# Fitting a minibinder to a phycobilisome linker, swap by swap

A methionine offers its oily side chain from a helix of the target, in a site otherwise rich in acidic residues. That target is the phycobilisome rod-core linker polypeptide of Candidatus Cyanaurora vandensis.

Target sequence: MADRERYTVEVQGLVRPKVRQSCTTYNVDYEGLQALLKKVKSNGGRVTSINKLETERNPRVAPLVTSSPVELWPDATEDELQGVLRAVYRQVLGNAYIMDAERLNYAESQLRNGDFTVSDFVRTIAKSDLYKSRFFTPVSQTRFVELNFQHLLGRAPFDQAEISMHIQLYAAAGYDAEIDSYLDGAEYQEYFGANVAPYNRNFLTQRGQVNANFTRGLKLYPGFAGSDIPSASTRSALLPAL

Starting minibinder, 64 residues: MSKEEIIEELMELMRYLYPNGSEDFFKAIYKMFEEEEEELLLVFLDYFRRMAEIYKEIKEERNN

Computed backbone of the complex, before any changes:
């Protein structure tokens, strides 16, 4: 049975309370494609492109999207909501299955009833005492900023200017402003929008979808044009150990 | 550019890059820029200009 066919599907228009716009790209096989198309239609969304994935031949092409993002849909069941919660807890707190005492029951209730978007939920976690105790109190300000980038934007900071800006923002305006800067930024909106759980946005040099961002990639991996790229172990140290 | 002109452009970039930012957020950002030395502000200006260009390119690719 030839079930290796993969498709990327761009979906827009999944409306929930407080959602201004949605645009999400899914990676599915053929059976998943048919199910996705039906679900999009029933939720009032629209498919804006479908692309069949070809066997990768050019090593300079960016890594293909190999899994679909986790998005809170207008018709989400309780099981689907729990999947969103696990994805958020995994990315932001480093553990998909947290202790019951660690759950943010009020924020989960607000997400369930539609008063919070996923981004509101993420913001609430990042401002919580749990997040502070794990990622703020025990670390340097530089490390705190690095963790925030990884947890909230799914990437390491590109350079020292990013880190310095956030350190100065914290000094001038406090903890909440530092957290809000990630959620309120155009980058978060572009990649996750209101209702996609944040995820690790792989920063490998084969990232073809963002080759238009070549300057960012070059600064992160100057090794092909220079010798300043950190070793693999150094790059691993930029990711949360959790 | 004068420091005031640098801060003016920075604030325009910040409003572009943080479209959902609250007024309290922008007040904090303005205070941060006002308190910093011109040399660091120029580093931020270069950085935010680059980020704005990247974001504009991403949006154009999606809308085309």
């Amino acid at each position: 049975m030839a079930d290796r066919e993969r498709y990327t599907v761009e979906v827009q228009g999944l409306v929930r309370p407080k959602v201004r716009q949605s645009c999400t790209t899914y990676n599915v096989d053929y059976e998943g494609l048919q199910a996705l198309l039906k679900k999009v239609k029933s939720n009032g969304g629209r498919v804006t492109s479908i692309n069949k994935l070809e066997t990768e031949r050019n090593p300079r092409v960016a890594p293909l999207v190999t899994s679909s993002p986790v998005e809170l849909w207008p018709d989400a069941t309780e099981d689907e909501l729990q999947g969103v919660l696990r994805a958020v807890y995994r990315q932001v707190l480093g553990n998909a299955y947290i202790m019951d005492a660690e759950r943010l029951n009020y924020a989960e209730s607000q997400l369930r009833n539609g008063d919070f978007t996923v981004s509101d939920f993420v913001r609430t976690i990042a401002k919580s005492d749990l997040y502070k105790s794990r990622f703020f109190t025990p670390v340097s300000q530089t490390r705190f900023v690095e963790l925030n980038f990884q947890h909230l934007l799914g990437r390491a900071p590109f350079d020292q200017a990013e880190i310095s800006m956030h350190i100065q923002l914290y000094a001038a305006a406090g903890y909440d402003a530092e957290i809000d800067s990630y959620l309120d930024g155009a980058e978060y909106q572009e990649y996750f929008g209101a209702n996609v759980a944040p995820y690790n946005r792989n920063f490998l040099t084969q990232r073809g979808q963002v080759n238009a961002n070549f300057t960012r990639g070059l600064k992160l991996y100057p090794g092909f044009a220079g010798s300043d790229i950190p070793s693999a172990s150094t790059r691993s140290a930029l990711l949360p150990a959790l | 550019m004068s420091k005031e002109e640098i801060i003016e452009e920075l604030m325009e970039l910040m409003r572009y890059l943080y479209p959902n930012g609250s007024e309290d957020f922008f007040k904090a950002i303005y205070k941060m820029f006002e308190e910093e030395e011109e040399e660091l502000l120029l580093v931020f200006l270069d950085y935010f200009r680059r980020m704005a260009e990247i974001y504009k390119e991403i949006k154009e690719e999606r809308n085309n």

The methionine is the target's M165, and the binder's second and third helices both reach it. The loop after the binder's first helix lies near target G185 and A186.

All structures and binding effects here are computed, and none has been measured. Each trial is compared with the current lead, the best design so far.

## Trial 1: M32H

Problem: Binder M32, in helix 2, nestles among target M165, Q168, L169 and A172. Can histidine take its place?

Solution: Computed binding goes down, and the binder can no longer be placed reliably. A rigid, polar ring probably suits this largely nonpolar patch poorly.

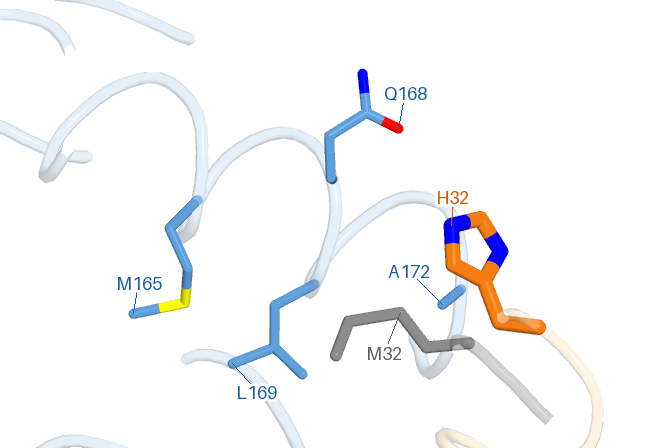
M32H beside target M165, Q168, L169 and A172, with the old side chain gray, the new one orange and target residues blue. Here and below, any dashes link polar atoms that lie close in one sampled model; the text goes by what most predictions agree on, which may be fewer bonds.

## Trial 2: K59L

Problem: Binder K59, in helix 3, only grazes target E190. What does trading its charge for leucine do?

Solution: The swap is predicted to be neutral and is not kept. The binder repositions, but leucine's contact with E190 is just as faint, suggesting that neither side chain contributes much.

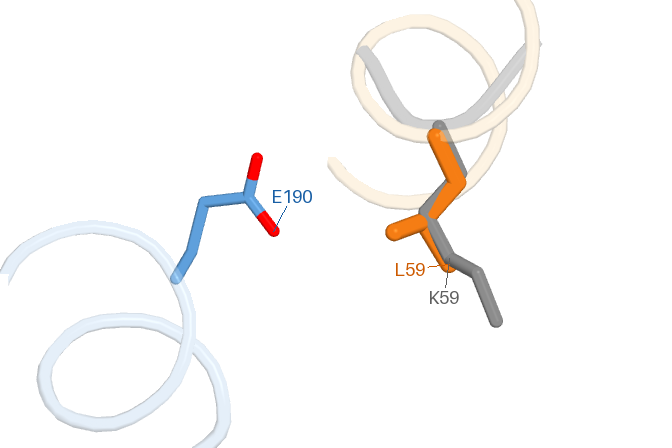
K59L near target E190, with the old binder overlaid on the new pose.

## Trial 3: N20G

Problem: Binder loop residue N20 hydrogen-bonds to target Q189. What happens when glycine removes the side chain?

Solution: Computed binding goes up, and N20G enters the current lead. G20 forms a backbone hydrogen bond with target D184, while binder Y18, P19 and Y47 gain contacts with target M165, G185 and A161, respectively. Glycine's flexibility likely lets the loop settle closer.

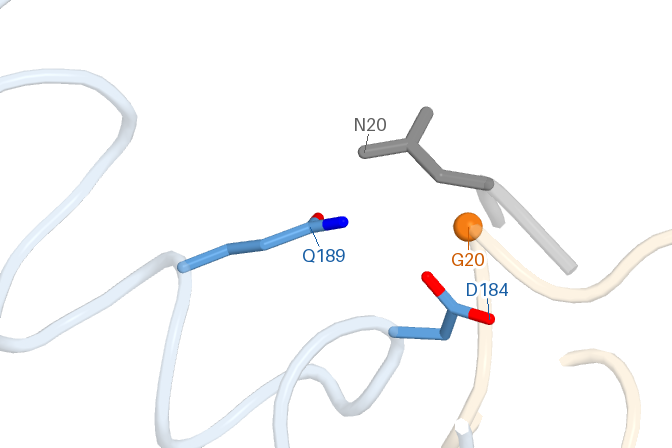
N20G with target D184 and Q189.

## Trial 4: Y16F

Problem: Binder Y16, in helix 1, brushes target A186. Does losing its hydroxyl matter?

Solution: The swap is expected to help and joins N20G in the current lead. F16 remains at the fringe of A186, so the contacts do not explain the gain.

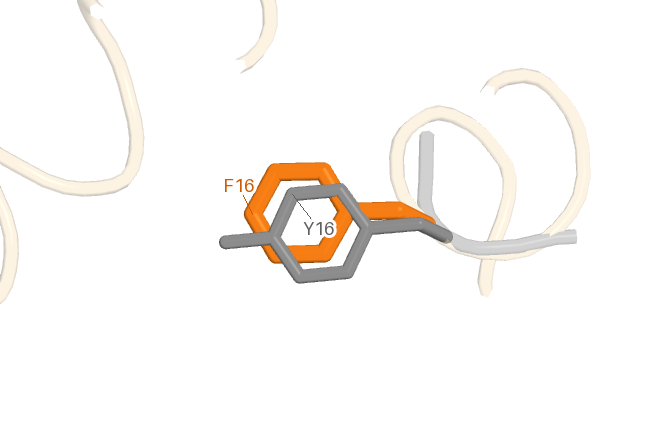
Y16F, with no target residue near enough to draw.

## Trial 5: F48A

Problem: Binder F48, in helix 3, rests against target M165. How does the much smaller alanine fare?

Solution: Computed binding holds about level, and the current lead stays. Alanine loses the contact, but the binder moves, bringing its F33 onto M165 and its V43 onto target A161. These gains may offset the missing ring and other lost contacts.

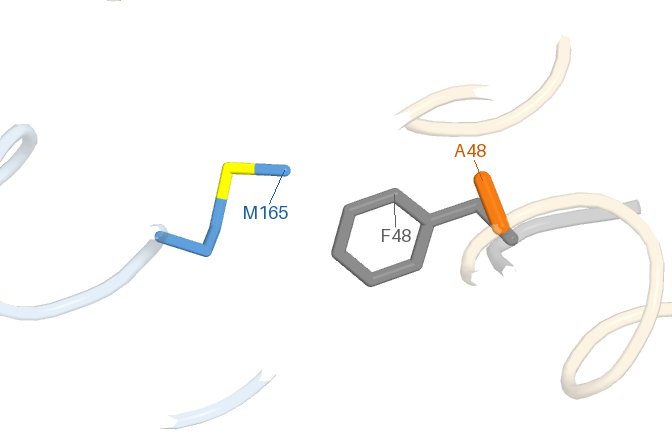
F48A next to target M165.

## Trial 6: F44A

Problem: Binder F44, one turn earlier, lies against target S164 and M165. What does alanine do here?

Solution: It is predicted to be strongly deleterious. A44 makes no lasting contact, the binder shifts, and its Y47 loses a hydrogen bond to target E162. The F44 ring probably helps seat helix 3.

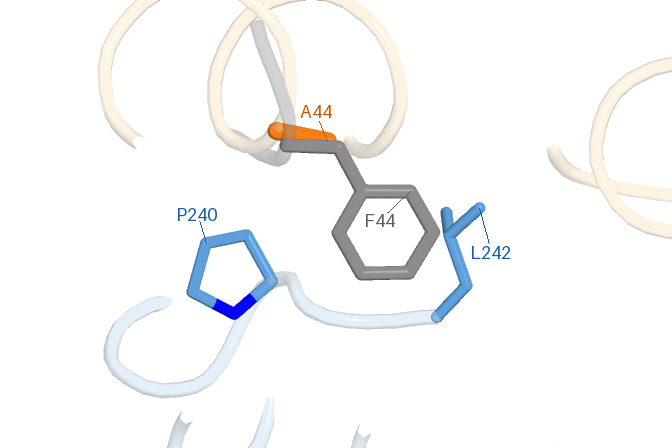
F44A with target P240 and L242, the old binder superimposed on the new pose.

## Trial 7: I29V, I54S, E57P and R62K

Problem: Binder I29, in helix 2, skims target L169. In helix 3, I54 and E57 have no stable target partner, while R62 forms a salt bridge with target E190. What if all four change?

Solution: Computed binding drops sharply. V29 still skims L169, but the binder moves, and neither K62 nor I58 holds E190. The lost salt bridge or a proline-distorted helix could be responsible, though no swap is isolated.

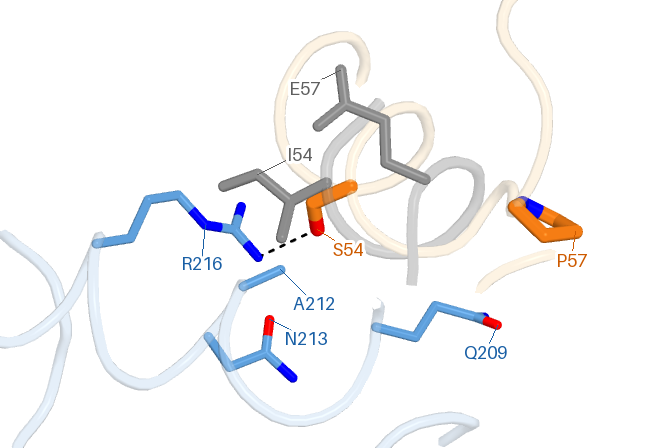
I54S and E57P with target Q209, A212, N213 and R216.

## Trial 8: I58R

Problem: Binder I58, in helix 3, leans on target E190. How does a positive charge fare beside that acid?

Solution: The swap is expected to hurt. In an altered pose, R58 touches E190 and hydrogen-bonds to target Y191, but forms no salt bridge. The new bond may not repay the cost of drawing a charge out of water.

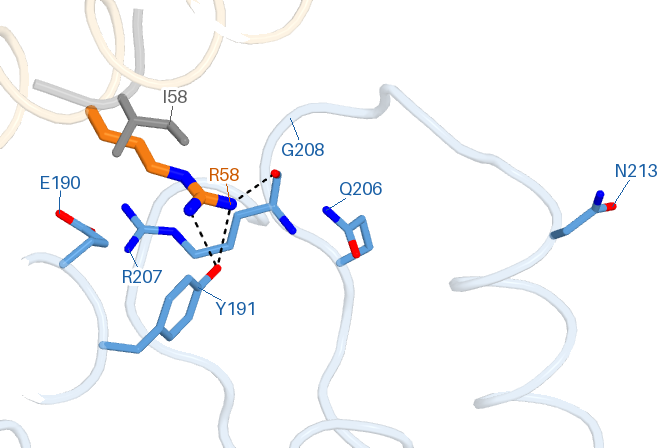
I58R among target residues including E190, Y191 and R207.

## Trial 9: Y55R

Problem: Binder Y55, in helix 3, lies against target E187 and hydrogen-bonds to it. What does arginine do in its place?

Solution: Computed binding goes down steeply. R55 makes a salt bridge with target E190 but lets go of E187, apparently a poor exchange in this setting.

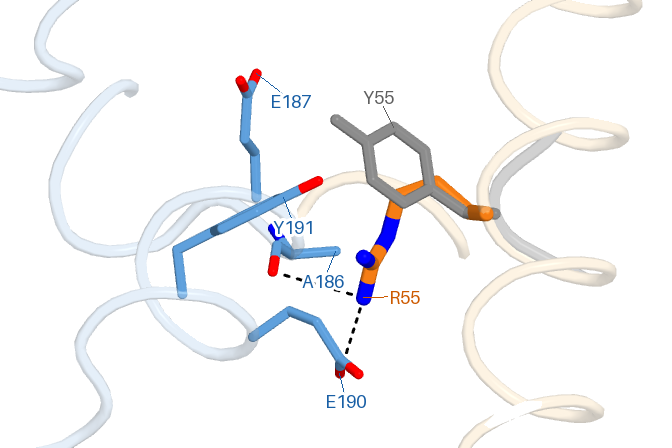
Y55R with target A186, E187, E190 and Y191.

## Trial 10: M32P

Problem: In the current lead, M32 still spans target M165, Q168, L169 and A172. Can helix 2 take a proline there?

Solution: The swap is predicted to be highly deleterious, and no dependable pose emerges. This design seems to rely on methionine's reach across the patch, which proline cannot match.

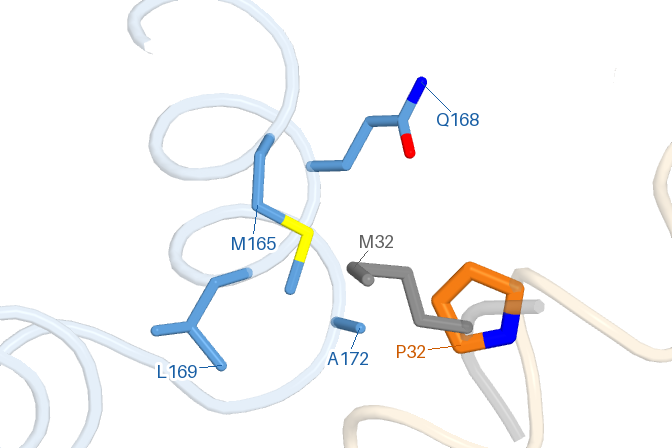
M32P facing target M165, Q168, L169 and A172.

## Trial 11: L17G

Problem: Binder L17, in helix 1, hydrogen-bonds to target A186, backbone to backbone. Will glycine serve as well?

Solution: Glycine is expected to hurt badly. The bond survives, although binder Y18 and Y47 lose touch with target M165 and D159, respectively. Leucine may steady the end of the helix, where glycine would loosen it.

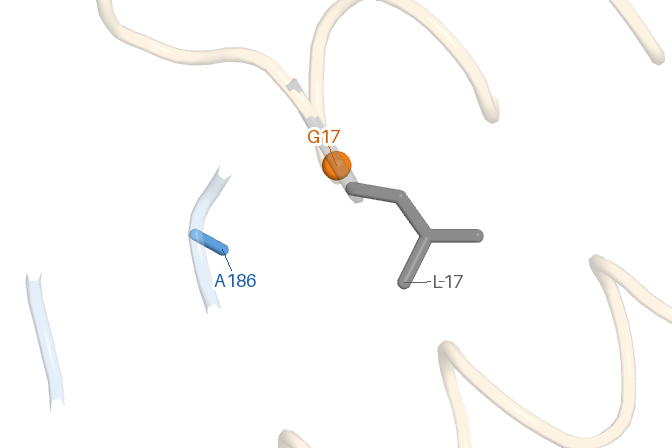
L17G beside target A186.

## Trial 12: P19V, G20A, K59R and E61N

Problem: In the binder's loop, P19 sits on target G185 and A186, and G20 bonds to the backbone of target D184. Helix 3 residues K59 and E61 make no consistent contact. How do these four swaps fare together?

Solution: Computed binding falls a long way. V19 and A20 both bond to the D184 backbone, but proline's packing is gone. R59 just reaches target A186 and E190, and N61 stays clear. An altered loop shape is plausible, but the blame cannot be assigned.

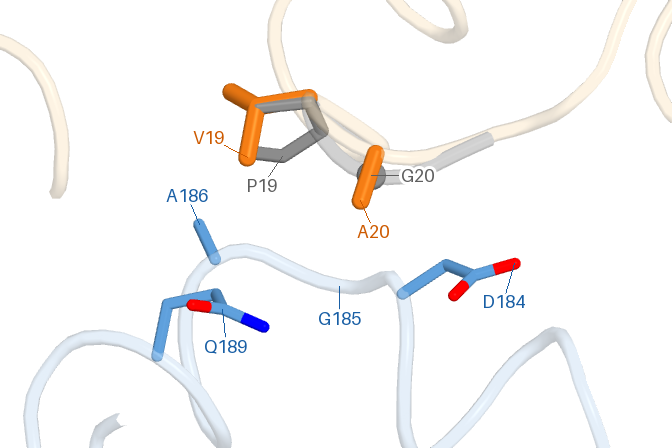
P19V and G20A with target D184, G185, A186 and Q189.

## Trial 13: F48Y

Problem: Binder F48 contacts target M165 from helix 3. What does adding a hydroxyl do?

Solution: The prediction is strongly deleterious. Y48 keeps the contact in a changed pose, where binder F33 meets M165 and Y18 leaves it. Since alanine is tolerated, the likely trouble is fitting a larger, more polar group into oily surroundings.

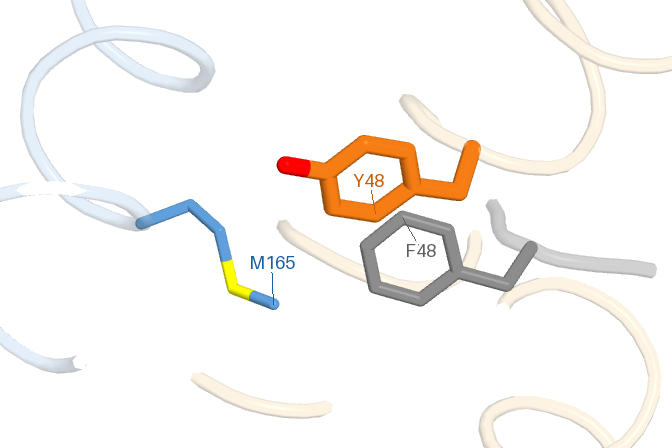
F48Y against target M165.

## Trial 14: G20F

Problem: Binder G20 meets target D184 through a backbone hydrogen bond. How does the loop respond to phenylalanine?

Solution: Computed binding goes far down. F20 keeps the bond and presses against target D184 and Q189, yet binder Y18, P19 and I58 each lose a contact. A side chain here may strain the loop shape that glycine allows.

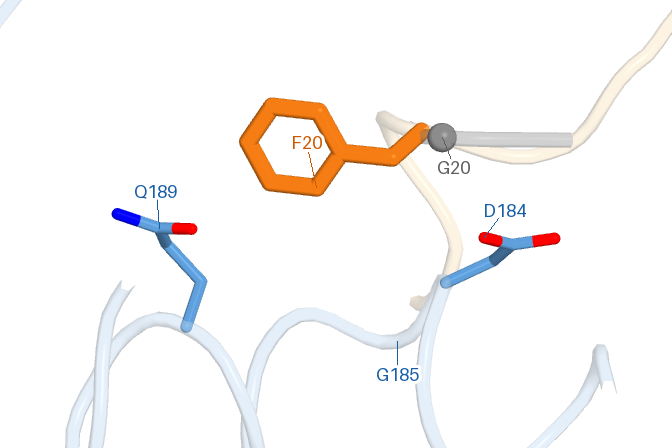
G20F with target D184, G185 and Q189.

## Trial 15: G20P

Problem: Proline would stiffen the binder's loop where G20 bonds to target D184. What does that rigidity bring?

Solution: It is expected to hurt severely, leaving the binder's placement uncertain. Proline has no backbone NH to donate and cannot adopt many of glycine's conformations, and either limit could disrupt the loop.

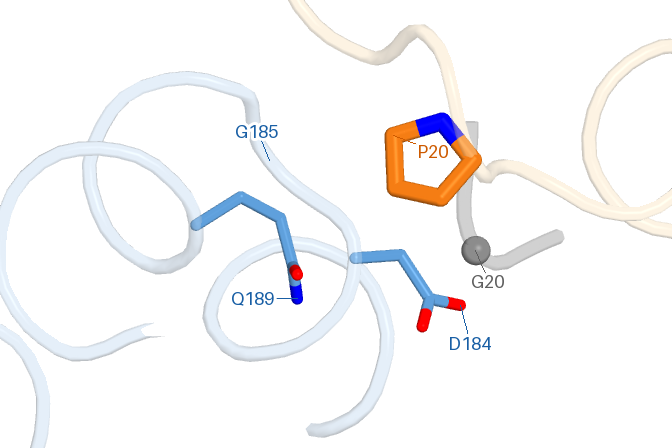
G20P near target D184, G185 and Q189.

## Trial 16: G21A, F48A, Y55R and K56R

Problem: Binder loop residue G21 lightly touches target D184. In helix 3, F48 rests on target M165, Y55 bonds to target E187, and K56 has no regular partner. What does this combination do?

Solution: Computed binding goes up substantially, and all four swaps enter the current lead. R55 now forms salt bridges with both target E187 and E190. Binder F33 meets M165 as position 48 lets go, and F44 reaches target Q168. A21 and R56 add no new contacts.

Alone, F48A is predicted to be neutral and Y55R strongly deleterious, so the effects depend on context. The smaller residue at 48 may let arginine reach both acids, but no single swap can claim the credit.

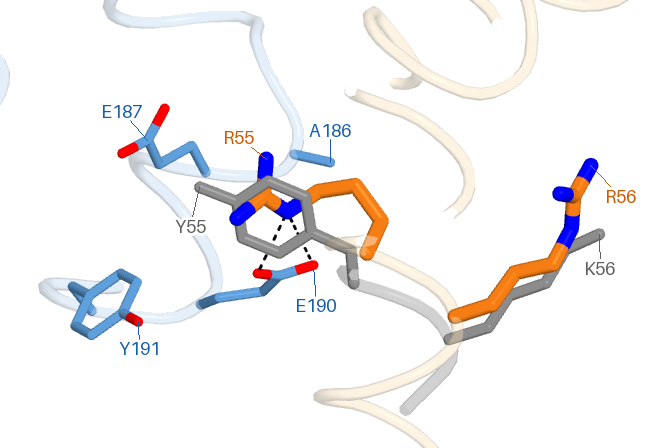
Y55R and K56R with target A186, E187, E190 and Y191.

## Trial 17: Y18D

Problem: Binder loop residue Y18 lies across target S181 and G185. Can aspartate stand in?

Solution: The swap is predicted to be very deleterious, with no trustworthy pose. Losing the broad ring probably costs packing, and nearby target acids such as D184 may repel the new charge.

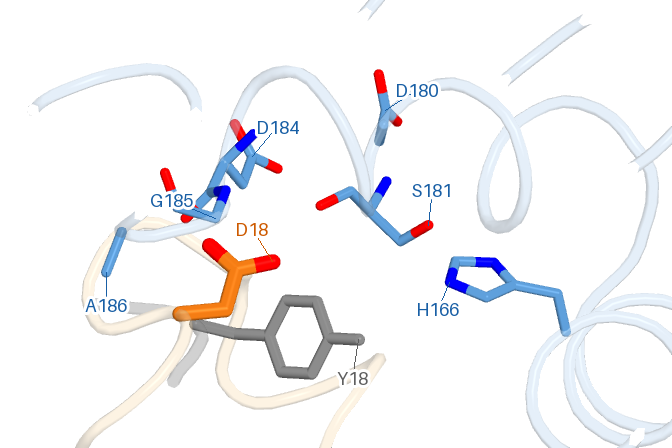
Y18D overlaid on the earlier design's pose, with target residues including D180, S181, D184 and G185.

## Trial 18: M32P

Problem: Binder M32, in helix 2, now touches target Q168 and A172. What does proline do in this version of the current lead?

Solution: Computed binding is essentially unchanged, and the swap is not kept. The binder adjusts, with P32 touching A172. Methionine has already left target M165 and L169, which may be why replacing it costs less than in trial 10.

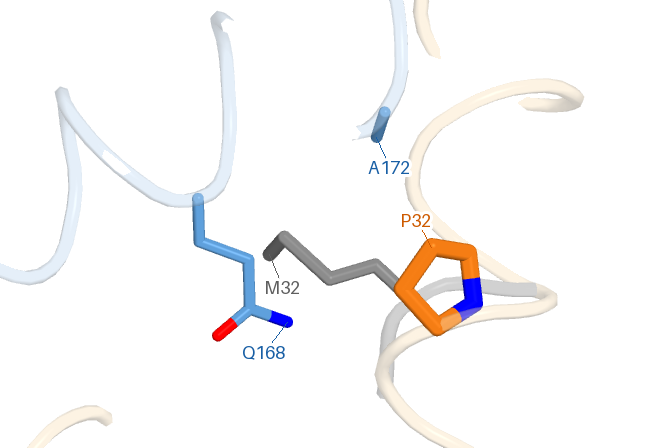
M32P with target Q168 and A172, the old binder aligned onto the new pose.

## The resulting design

The best design comes from trial 16 and carries Y16F, N20G, G21A, F48A, Y55R and K56R. Its predicted binding is far better than that of the starting design, and its interface is modelled with confidence.

Final sequence: MSKEEIIEELMELMRFLYPGASEDFFKAIYKMFEEEEEELLLVFLDYARRMAEIRREIKEERNN

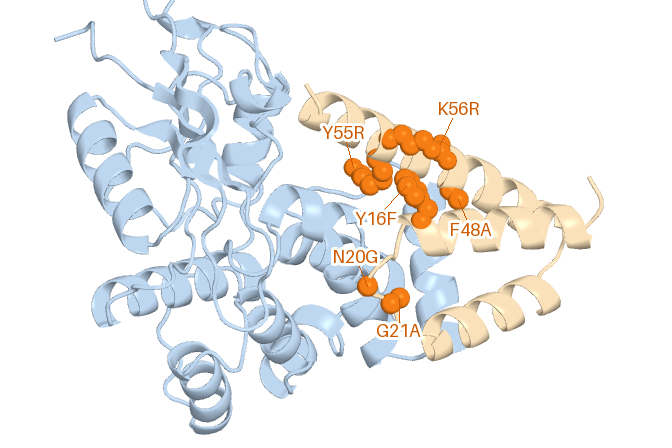
The whole final complex, with the target pale blue, the binder pale orange and side chains changed from the start as orange spheres.

## What this target wants

Around target M165 and L169, the predictions favor nonpolar side chains, supplied by binder F25, I29, M32, F33 and F44, with Y47 adding a hydrogen bond to target E162. They favor keeping the ring at 44, while 48 accepts alanine but not tyrosine. M32 appears to matter most when it spans the whole patch.

Along target S181 to A186, the predictions favor a close-fitting loop, with backbone hydrogen bonds from binder L17 and G20 and packing from Y18 and P19. Glycine at 17, aspartate at 18, and phenylalanine or proline at 20 are all expected to hurt. Phenylalanine is preferred to tyrosine at 16, for reasons that remain unclear.

At target E187 and E190, the favored design has binder R55 bridging both acids, supported by R62 on E190 and I58 on target Y191. Simply adding positive charge is best avoided: arginine introduced alone at 55 or 58 lowers computed binding, so the charge seems to need a binder that positions it well.